The starting design is a 126-residue nanobody modeled against an Hpt domain-containing protein from Flavobacterium sp. It lies across the target's helices mainly through its third binding loop, CDR3, with some support from CDR1.

Target sequence: MAINYNLAKVFALADGDTDFVLKIARIFVEDVPKDLKELEKAIKQKKYEEAFLFAHKIKPSLELFGMLITHDDIILIESWAQLKGKRKEIAATFDSIKIQIGKAIKEIKKDYSIQ

Starting nanobody: QVQLQESGGGLVQAGGSLRLSCAASERTDIIESMGWFRQGPGKEREFAAAISWSDGSTYYADSVKGRFTISRDNDKNTVYLQMNSLKPDDTAVYYCAASLYDDEFYLILEDFYPYWGQGTQVTVSS

Computed backbone of the complex, before any changes:
Amino acid sequence: MAINYNLAKVFALADGDTDFVLKIARIFVEDVPKDLKELEKAIKQKKYEEAFLFAHKIKPSLELFGMLITHDDIILIESWAQLKGKRKEIAATFDSIKIQIGKAIKEIKKDYSIQ
Amino acid sequence: QVQLQESGGGLVQAGGSLRLSCAASERTDIIESMGWFRQGPGKEREFAAAISWSDGSTYYADSVKGRFTISRDNDKNTVYLQMNSLKPDDTAVYYCAASLYDDEFYLILEDFYPYWGQGTQVTVSS
Repeated sequence: MAINYNLAKVFALADGDTDFVLKIARIFVEDVPKDLKELEKAIKQKKYEEAFLFAHKIKPSLELFGMLITHDDIILIESWAQLKGKRKEIAATFDSIKIQIGKAIKEIKKDYSIQ
Repeated sequence: QVQLQESGGGLVQAGGSLRLSCAASERTDIIESMGWFRQGPGKEREFAAAISWSDGSTYYADSVKGRFTISRDNDKNTVYLQMNSLKPDDTAVYYCAASLYDDEFYLILEDFYPYWGQGTQVTVSS
């Protein structure tokens, strides 16, 4: 049983189409880590517009995969970027996002046999 | 932020046609796809059509296939929805939406569209 993600919403939409679910999972595993690296880079460089963009891009994947705490944390990143905050203010939040996404990726790869 | 403005809605008799337009402005360089969603009276909003910016691929809900055609202009700032053979069940507010993704499986999911227009009413009389 997956602890760090939940695809119940996708299964309901798929109506028994396991290939659809697999393709959604593969997209998450491939795209979210790339966008997370860009977000980290933007935070470190205080490129606020880019940080908002990548946080905003990742956000719907977190909701779709039932990662609700991580979703709330990404909203804090969006707000931090809009307010042009200090890196120290958001560092722990970003680290939590990285850990939770990393755990979800590991479980998804195992559950769907993705390399 | 990306801003979207729909136009072209109105009243039409069943069997008729309408063409919706959606103009994108502000940060249009980040748009990877655009789509149309619709919400009929007392119904949840549902996917109608989408077009990928990278390769021009189009996607349609089964309920509109063969009757609706999504297209874009050459500068990628405007999308159109040509709606033919309209039925009373097509009555809805039609929303233009823009996404930062162009993956076919994400384009049918409204969650992946962070930018939305205000909607334009289409009414199909029997």

All structures here are computed, so every effect on binding is a prediction rather than a measurement. Residues are numbered sequentially along each chain, without an antibody numbering scheme.

On one side of the interface, the binder's Asp103, Phe105, Tyr106 and Ile108 cover a largely nonpolar patch formed by target Phe20, Lys23, Ile24 and Ile27. Binder Phe112 rests on target Pro60, Ser61 and Leu64. On the other side, the binder's Ile30, Leu100, Pro114 and Tyr115 lie along target Leu53, His56 and Lys57, and its Tyr101 hydrogen bonds to the backbone of that lysine. Salt bridges join binder Arg27 to target Glu49 and binder Asp111 to target Lys9.

## Trial 1: Positions 103 and 114

Changing aspartate 103 to tyrosine and proline 114 to leucine, both in CDR3, is predicted to impair binding severely. The original residues touch target Ile27 and His56, respectively, but the variant cannot be placed reliably, so its contacts are unknown. Both substitutions add bulk, and losing proline also frees the backbone, so either could be responsible. The starting design is kept.

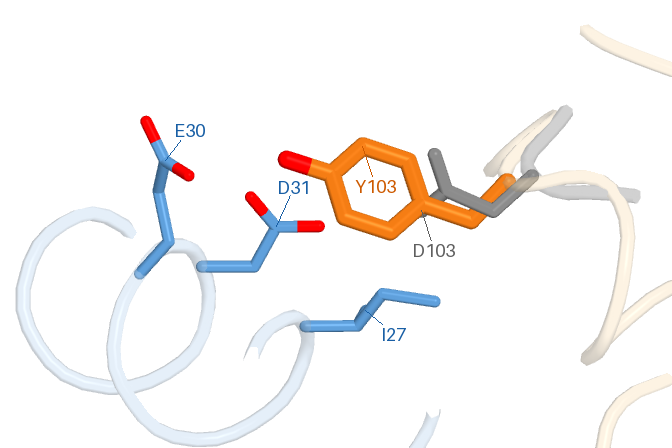
Aspartate 103 to tyrosine is overlaid on the earlier pose near target Ile27, Glu30 and Asp31, with the old side chain gray, the new one orange and target residues blue. Only one of the repeated predictions is pictured each time, with dashes for its possible hydrogen bonds; a bond that most other predictions lack is treated as absent in the text.

## Trial 2: Position 106

The substitution of tyrosine 106 to phenylalanine comes out behind the starting design in the prediction. Tyr106, in CDR3, lies against target Ile24 and Ile27. Phenylalanine keeps the ring but lacks the hydroxyl, which may help seat a ring at this site. With the new pose uncertain, that remains a guess.

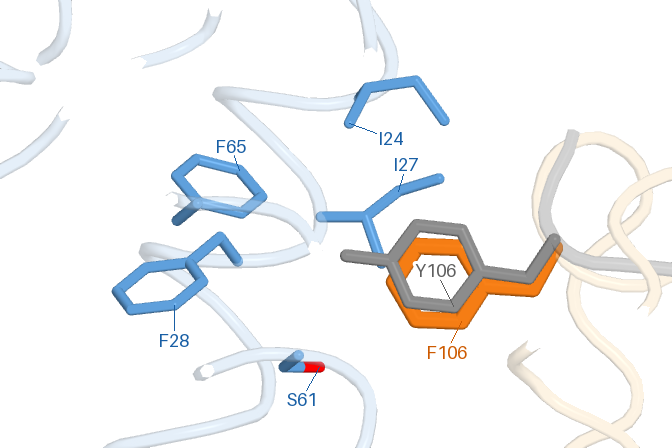
Tyrosine 106 to phenylalanine is shown among target Ile24, Ile27, Phe28, Ser61 and Phe65.

## Trial 3: Positions 105 and 112

Phenylalanine 105 to leucine, paired with phenylalanine 112 to glycine, falls far behind in the prediction. In the starting CDR3, Phe105 covers target Phe20, Lys23 and Ile27, while Phe112 covers Pro60, Ser61 and Leu64. Leucine offers less surface and glycine has no side chain, so lost packing probably explains why no convincing complex forms. The two effects cannot be separated.

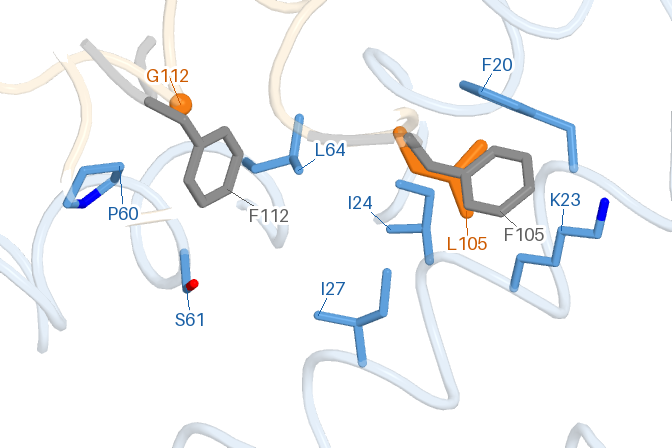
Phenylalanine 105 to leucine and phenylalanine 112 to glycine appear with target residues including Phe20, Ile27, Pro60 and Leu64.

## Trial 4: Position 27

In CDR1, arginine 27 to glutamate is predicted to impair binding greatly. Arg27 forms a salt bridge with target Glu49, and reversing its charge could turn attraction into repulsion. The variant's placement is too doubtful to show whether the two acids meet.

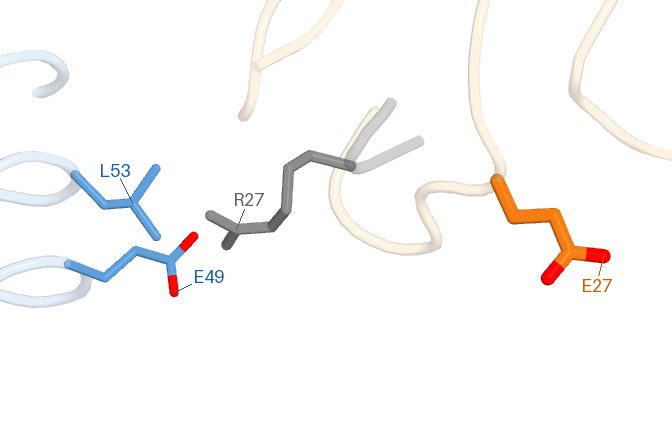
Arginine 27 to glutamate is laid onto the earlier pose beside target Glu49 and Leu53.

## Trial 5: Positions 100 and 108

Two CDR3 substitutions, leucine 100 to phenylalanine and isoleucine 108 to phenylalanine, together come out behind in the prediction. Leu100 sits against target Leu53 and Lys57, and Ile108 against target Phe20. The rings preserve nonpolar character, but one or both may be too bulky. No dependable pose is available to check this.

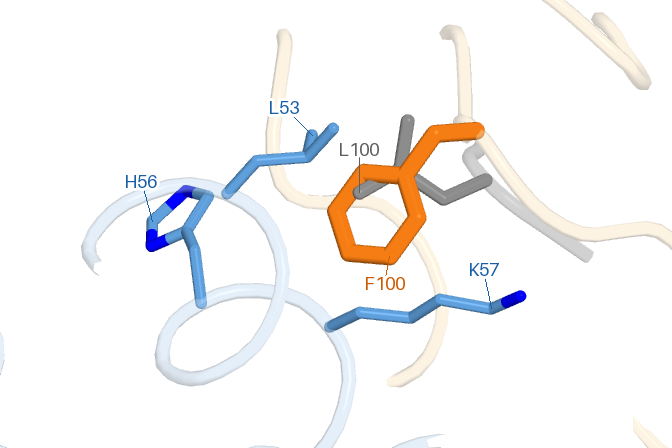
Leucine 100 to phenylalanine is superimposed on the earlier pose next to target Leu53, His56 and Lys57.

## Trial 6: Positions 30 and 106

Predicted binding suffers badly when isoleucine 30 to alanine is combined with tyrosine 106 to aspartate. The first shortens the CDR1 side chain that reaches target Leu53. The second puts a charge where a ring meets target Ile24 and Ile27, and burying a carboxylate is usually costly. Either could explain why the variant finds no clear position on the target.

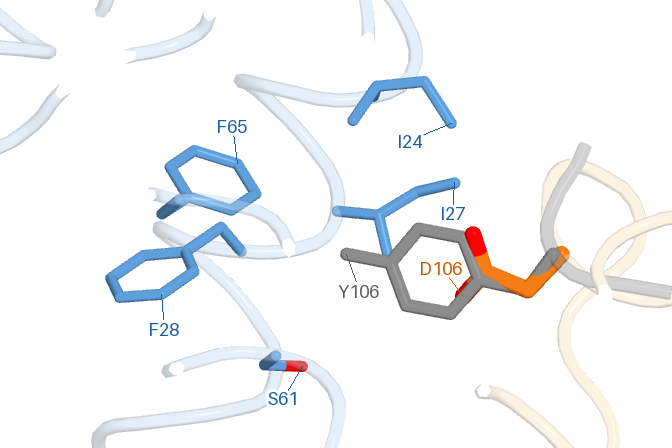
Tyrosine 106 to aspartate is overlaid on the earlier pose among target Ile24, Ile27, Phe28, Ser61 and Phe65.

## Trial 7: Positions 27 and 109

Arginine 27 to lysine with leucine 109 to arginine comes out far behind the starting design in the prediction. Lysine keeps the charge that pairs with target Glu49, though with shorter reach. Leu109, in CDR3, only grazes target Leu13, Ile24 and Leu64, but these are unpromising neighbors for a charged arginine. The new contacts are unresolved, and neither substitution can be singled out.

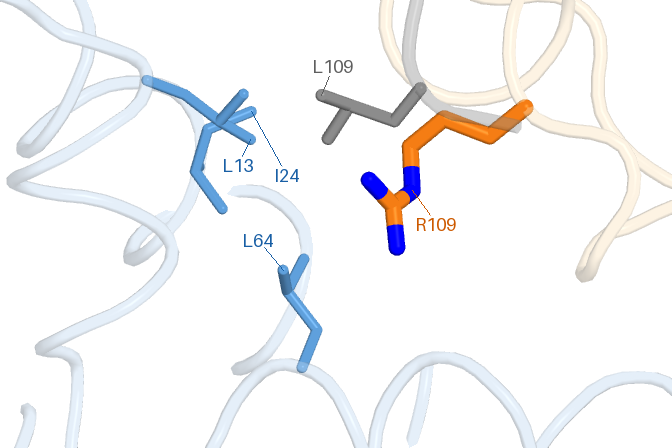
Leucine 109 to arginine is shown near target Leu13, Ile24 and Leu64.

## Trial 8: Position 105

Phenylalanine 105 to tyrosine is predicted to improve binding. The ring still lies against target Phe20, Lys23 and Ile27, and the residue now also hydrogen bonds to Lys23. Lysine has a nonpolar stem and a charged tip, so a ring bearing a hydroxyl plausibly suits both parts. This variant becomes the best design so far.

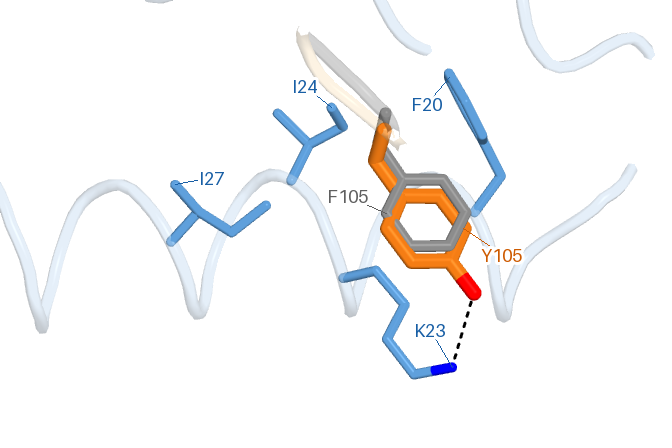
Phenylalanine 105 to tyrosine is shown against target Phe20, Lys23, Ile24 and Ile27.

## Trial 9: Position 114

With Tyr105 in place, proline 114 to phenylalanine is predicted to impair binding sharply. Pro114 touches target His56, whereas the variant has no trustworthy pose. The loop as it stands may be unable to accommodate a large ring here, and the substitution is set aside.

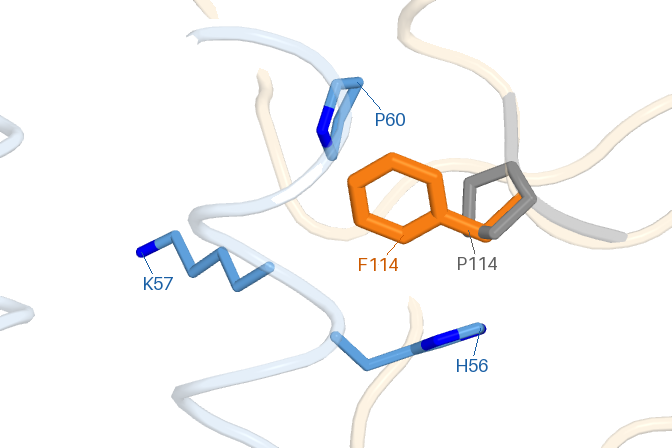
Proline 114 to phenylalanine is laid onto the earlier pose beside target His56, Lys57 and Pro60.

## Trial 10: Position 30

The prediction puts isoleucine 30 to threonine far behind the best design so far. Ile30 makes a nonpolar contact with target Leu53. Threonine is similarly branched but smaller and more polar, so it probably covers that leucine poorly, although the model cannot locate it with confidence.

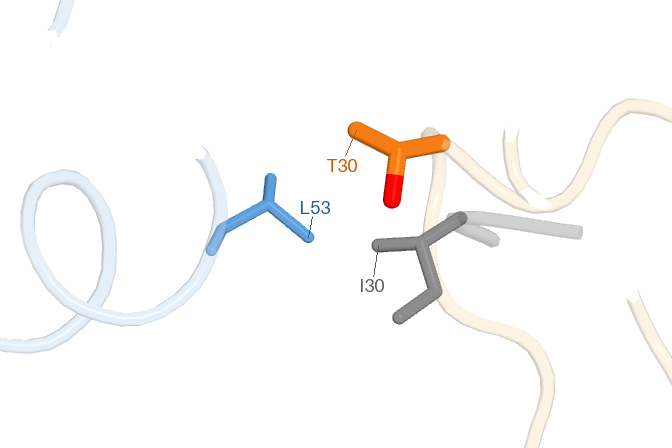
Isoleucine 30 to threonine is shown next to target Leu53.

## Trial 11: Positions 105 and 115

Together, tyrosine 105 to threonine and tyrosine 115 to histidine are predicted to impair binding greatly. Threonine is probably too short to reproduce Tyr105's contacts with target Phe20, Lys23 and Ile27. Tyr115, at the end of CDR3, now only brushes target His56. This makes position 105 the likelier cause, but a paired change with an uncertain pose cannot establish it.

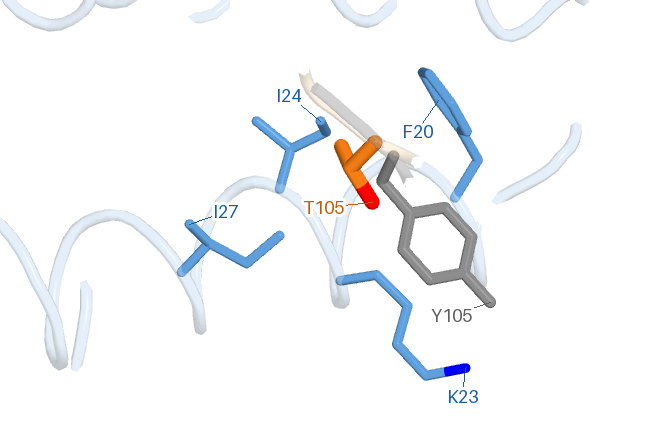
Tyrosine 105 to threonine is superimposed on the earlier pose by target Phe20, Lys23, Ile24 and Ile27.

## Trial 12: Positions 106 and 114

Tyrosine 106 to leucine combined with proline 114 to phenylalanine comes out ahead in the prediction, and both are carried forward. Beforehand, Tyr106 touches target Ile24 and Ile27 and hydrogen bonds to the backbone of Ile24 and Phe28. Leu106 keeps only the Ile27 contact. Phe114, however, extends beyond target His56 to Lys57 and Pro60. Elsewhere, binder Leu109 settles against target Leu13, and binder Tyr105 loses its hydrogen bond to Lys23.

This variant differs from that of trial 9 only at position 106, so the effect of Phe114 evidently depends on the rest of the loop. Perhaps the smaller leucine lets CDR3 adjust enough to seat the new ring, with broader packing outweighing the lost hydrogen bonds. Whether Leu106 would help alone is unknown.

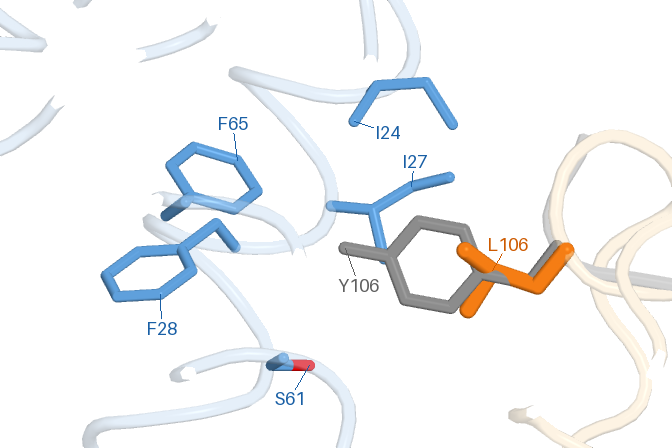
Tyrosine 106 to leucine is shown among target Ile24, Ile27, Phe28, Ser61 and Phe65.

## Trial 13: Position 103

Aspartate 103 to asparagine is predicted to improve binding and joins the best design so far. Both side chains rest on target Ile27, so the contacts do not explain the gain. One possibility is that a neutral amide of the same size is easier to hold against a nonpolar residue, on a helix that also carries the acidic Asp31.

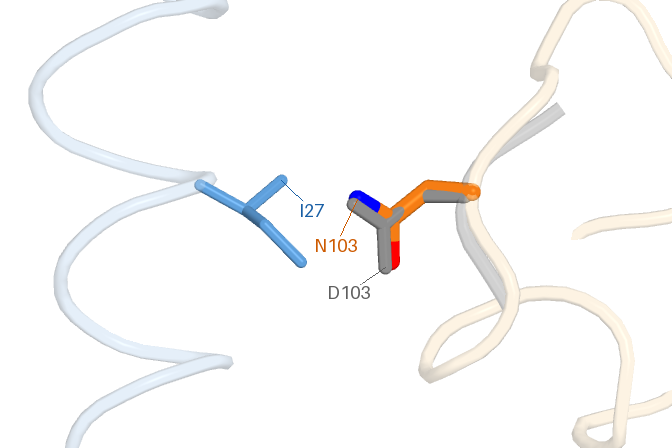
Aspartate 103 to asparagine is shown beside target Ile27.

## Trial 14: Position 105

Changing tyrosine 105 to tryptophan leaves the design behind in the prediction. At this stage Tyr105 touches target Phe20 and Lys23, and tryptophan reaches Ile27 as well. The extra contact does not account for the result, which may reflect an awkward fit of the larger ring or loss of the hydroxyl. Tyrosine stays.

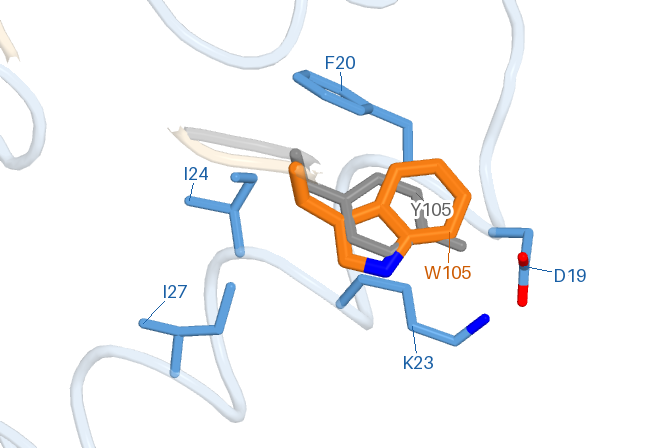
Tyrosine 105 to tryptophan appears with target Asp19, Phe20, Lys23, Ile24 and Ile27.

## Trial 15: Position 114

Phenylalanine 114 to glutamate is predicted to impair binding severely. Phe114 spans target His56, Lys57 and Pro60, whereas Glu114 makes no persistent contact and the nanobody adopts a different pose. Although an acid might seem a natural partner for histidine and lysine, this site appears to reward packing over an opposite charge.

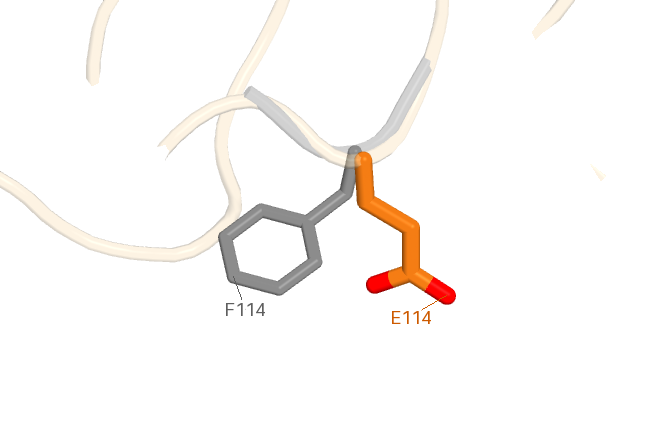
Phenylalanine 114 to glutamate is shown with the old binder laid onto the new pose, where no target residue is close enough to be drawn.

## The resulting design

The best design overall comes from trial 13 and is far ahead of the start in the prediction. It carries aspartate 103 to asparagine, phenylalanine 105 to tyrosine, tyrosine 106 to leucine and proline 114 to phenylalanine, and its interface is modeled with confidence.

Final nanobody: QVQLQESGGGLVQAGGSLRLSCAASERTDIIESMGWFRQGPGKEREFAAAISWSDGSTYYADSVKGRFTISRDNDKNTVYLQMNSLKPDDTAVYYCAASLYDNEYLLILEDFYFYWGQGTQVTVSS

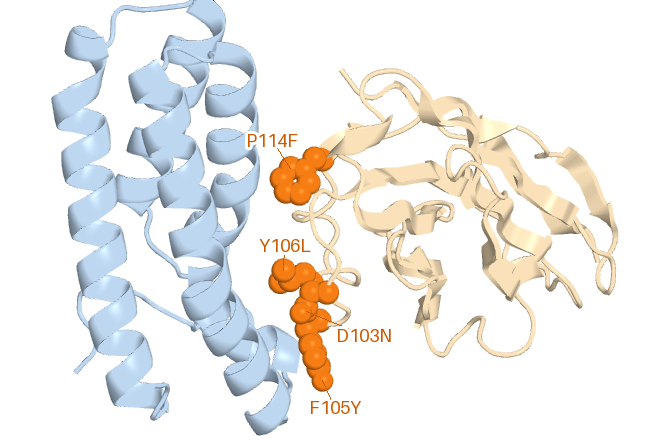
The whole final complex is shown with the target pale blue, the binder pale orange and the side chains that differ from the start as orange spheres.

The predictions favor a binder whose CDR3 covers this target with closely fitted, mostly uncharged side chains. Against target Phe20 and Lys23, they prefer tyrosine at binder position 105 to phenylalanine or tryptophan. Against target Ile27, they favor neutral Asn103, along with Leu106 when it is paired with Phe114 over target His56, Lys57 and Pro60. The binder's aromatic Tyr101 and Phe112 and aliphatic Ile30, Leu100 and Leu109 complete the interface, though of these only Ile30 is tested alone.

The starting salt bridges are absent from the final model, where binder Asp111 lies near the like charge of target Glu63. Even so, both variants that replace Arg27 fare poorly, so it is prudent to keep it. The predictions also argue against putting charges on the packing surfaces, shrinking Ile30 or the rings at 105 and 112, and adding bulk without regard to the rest of the loop.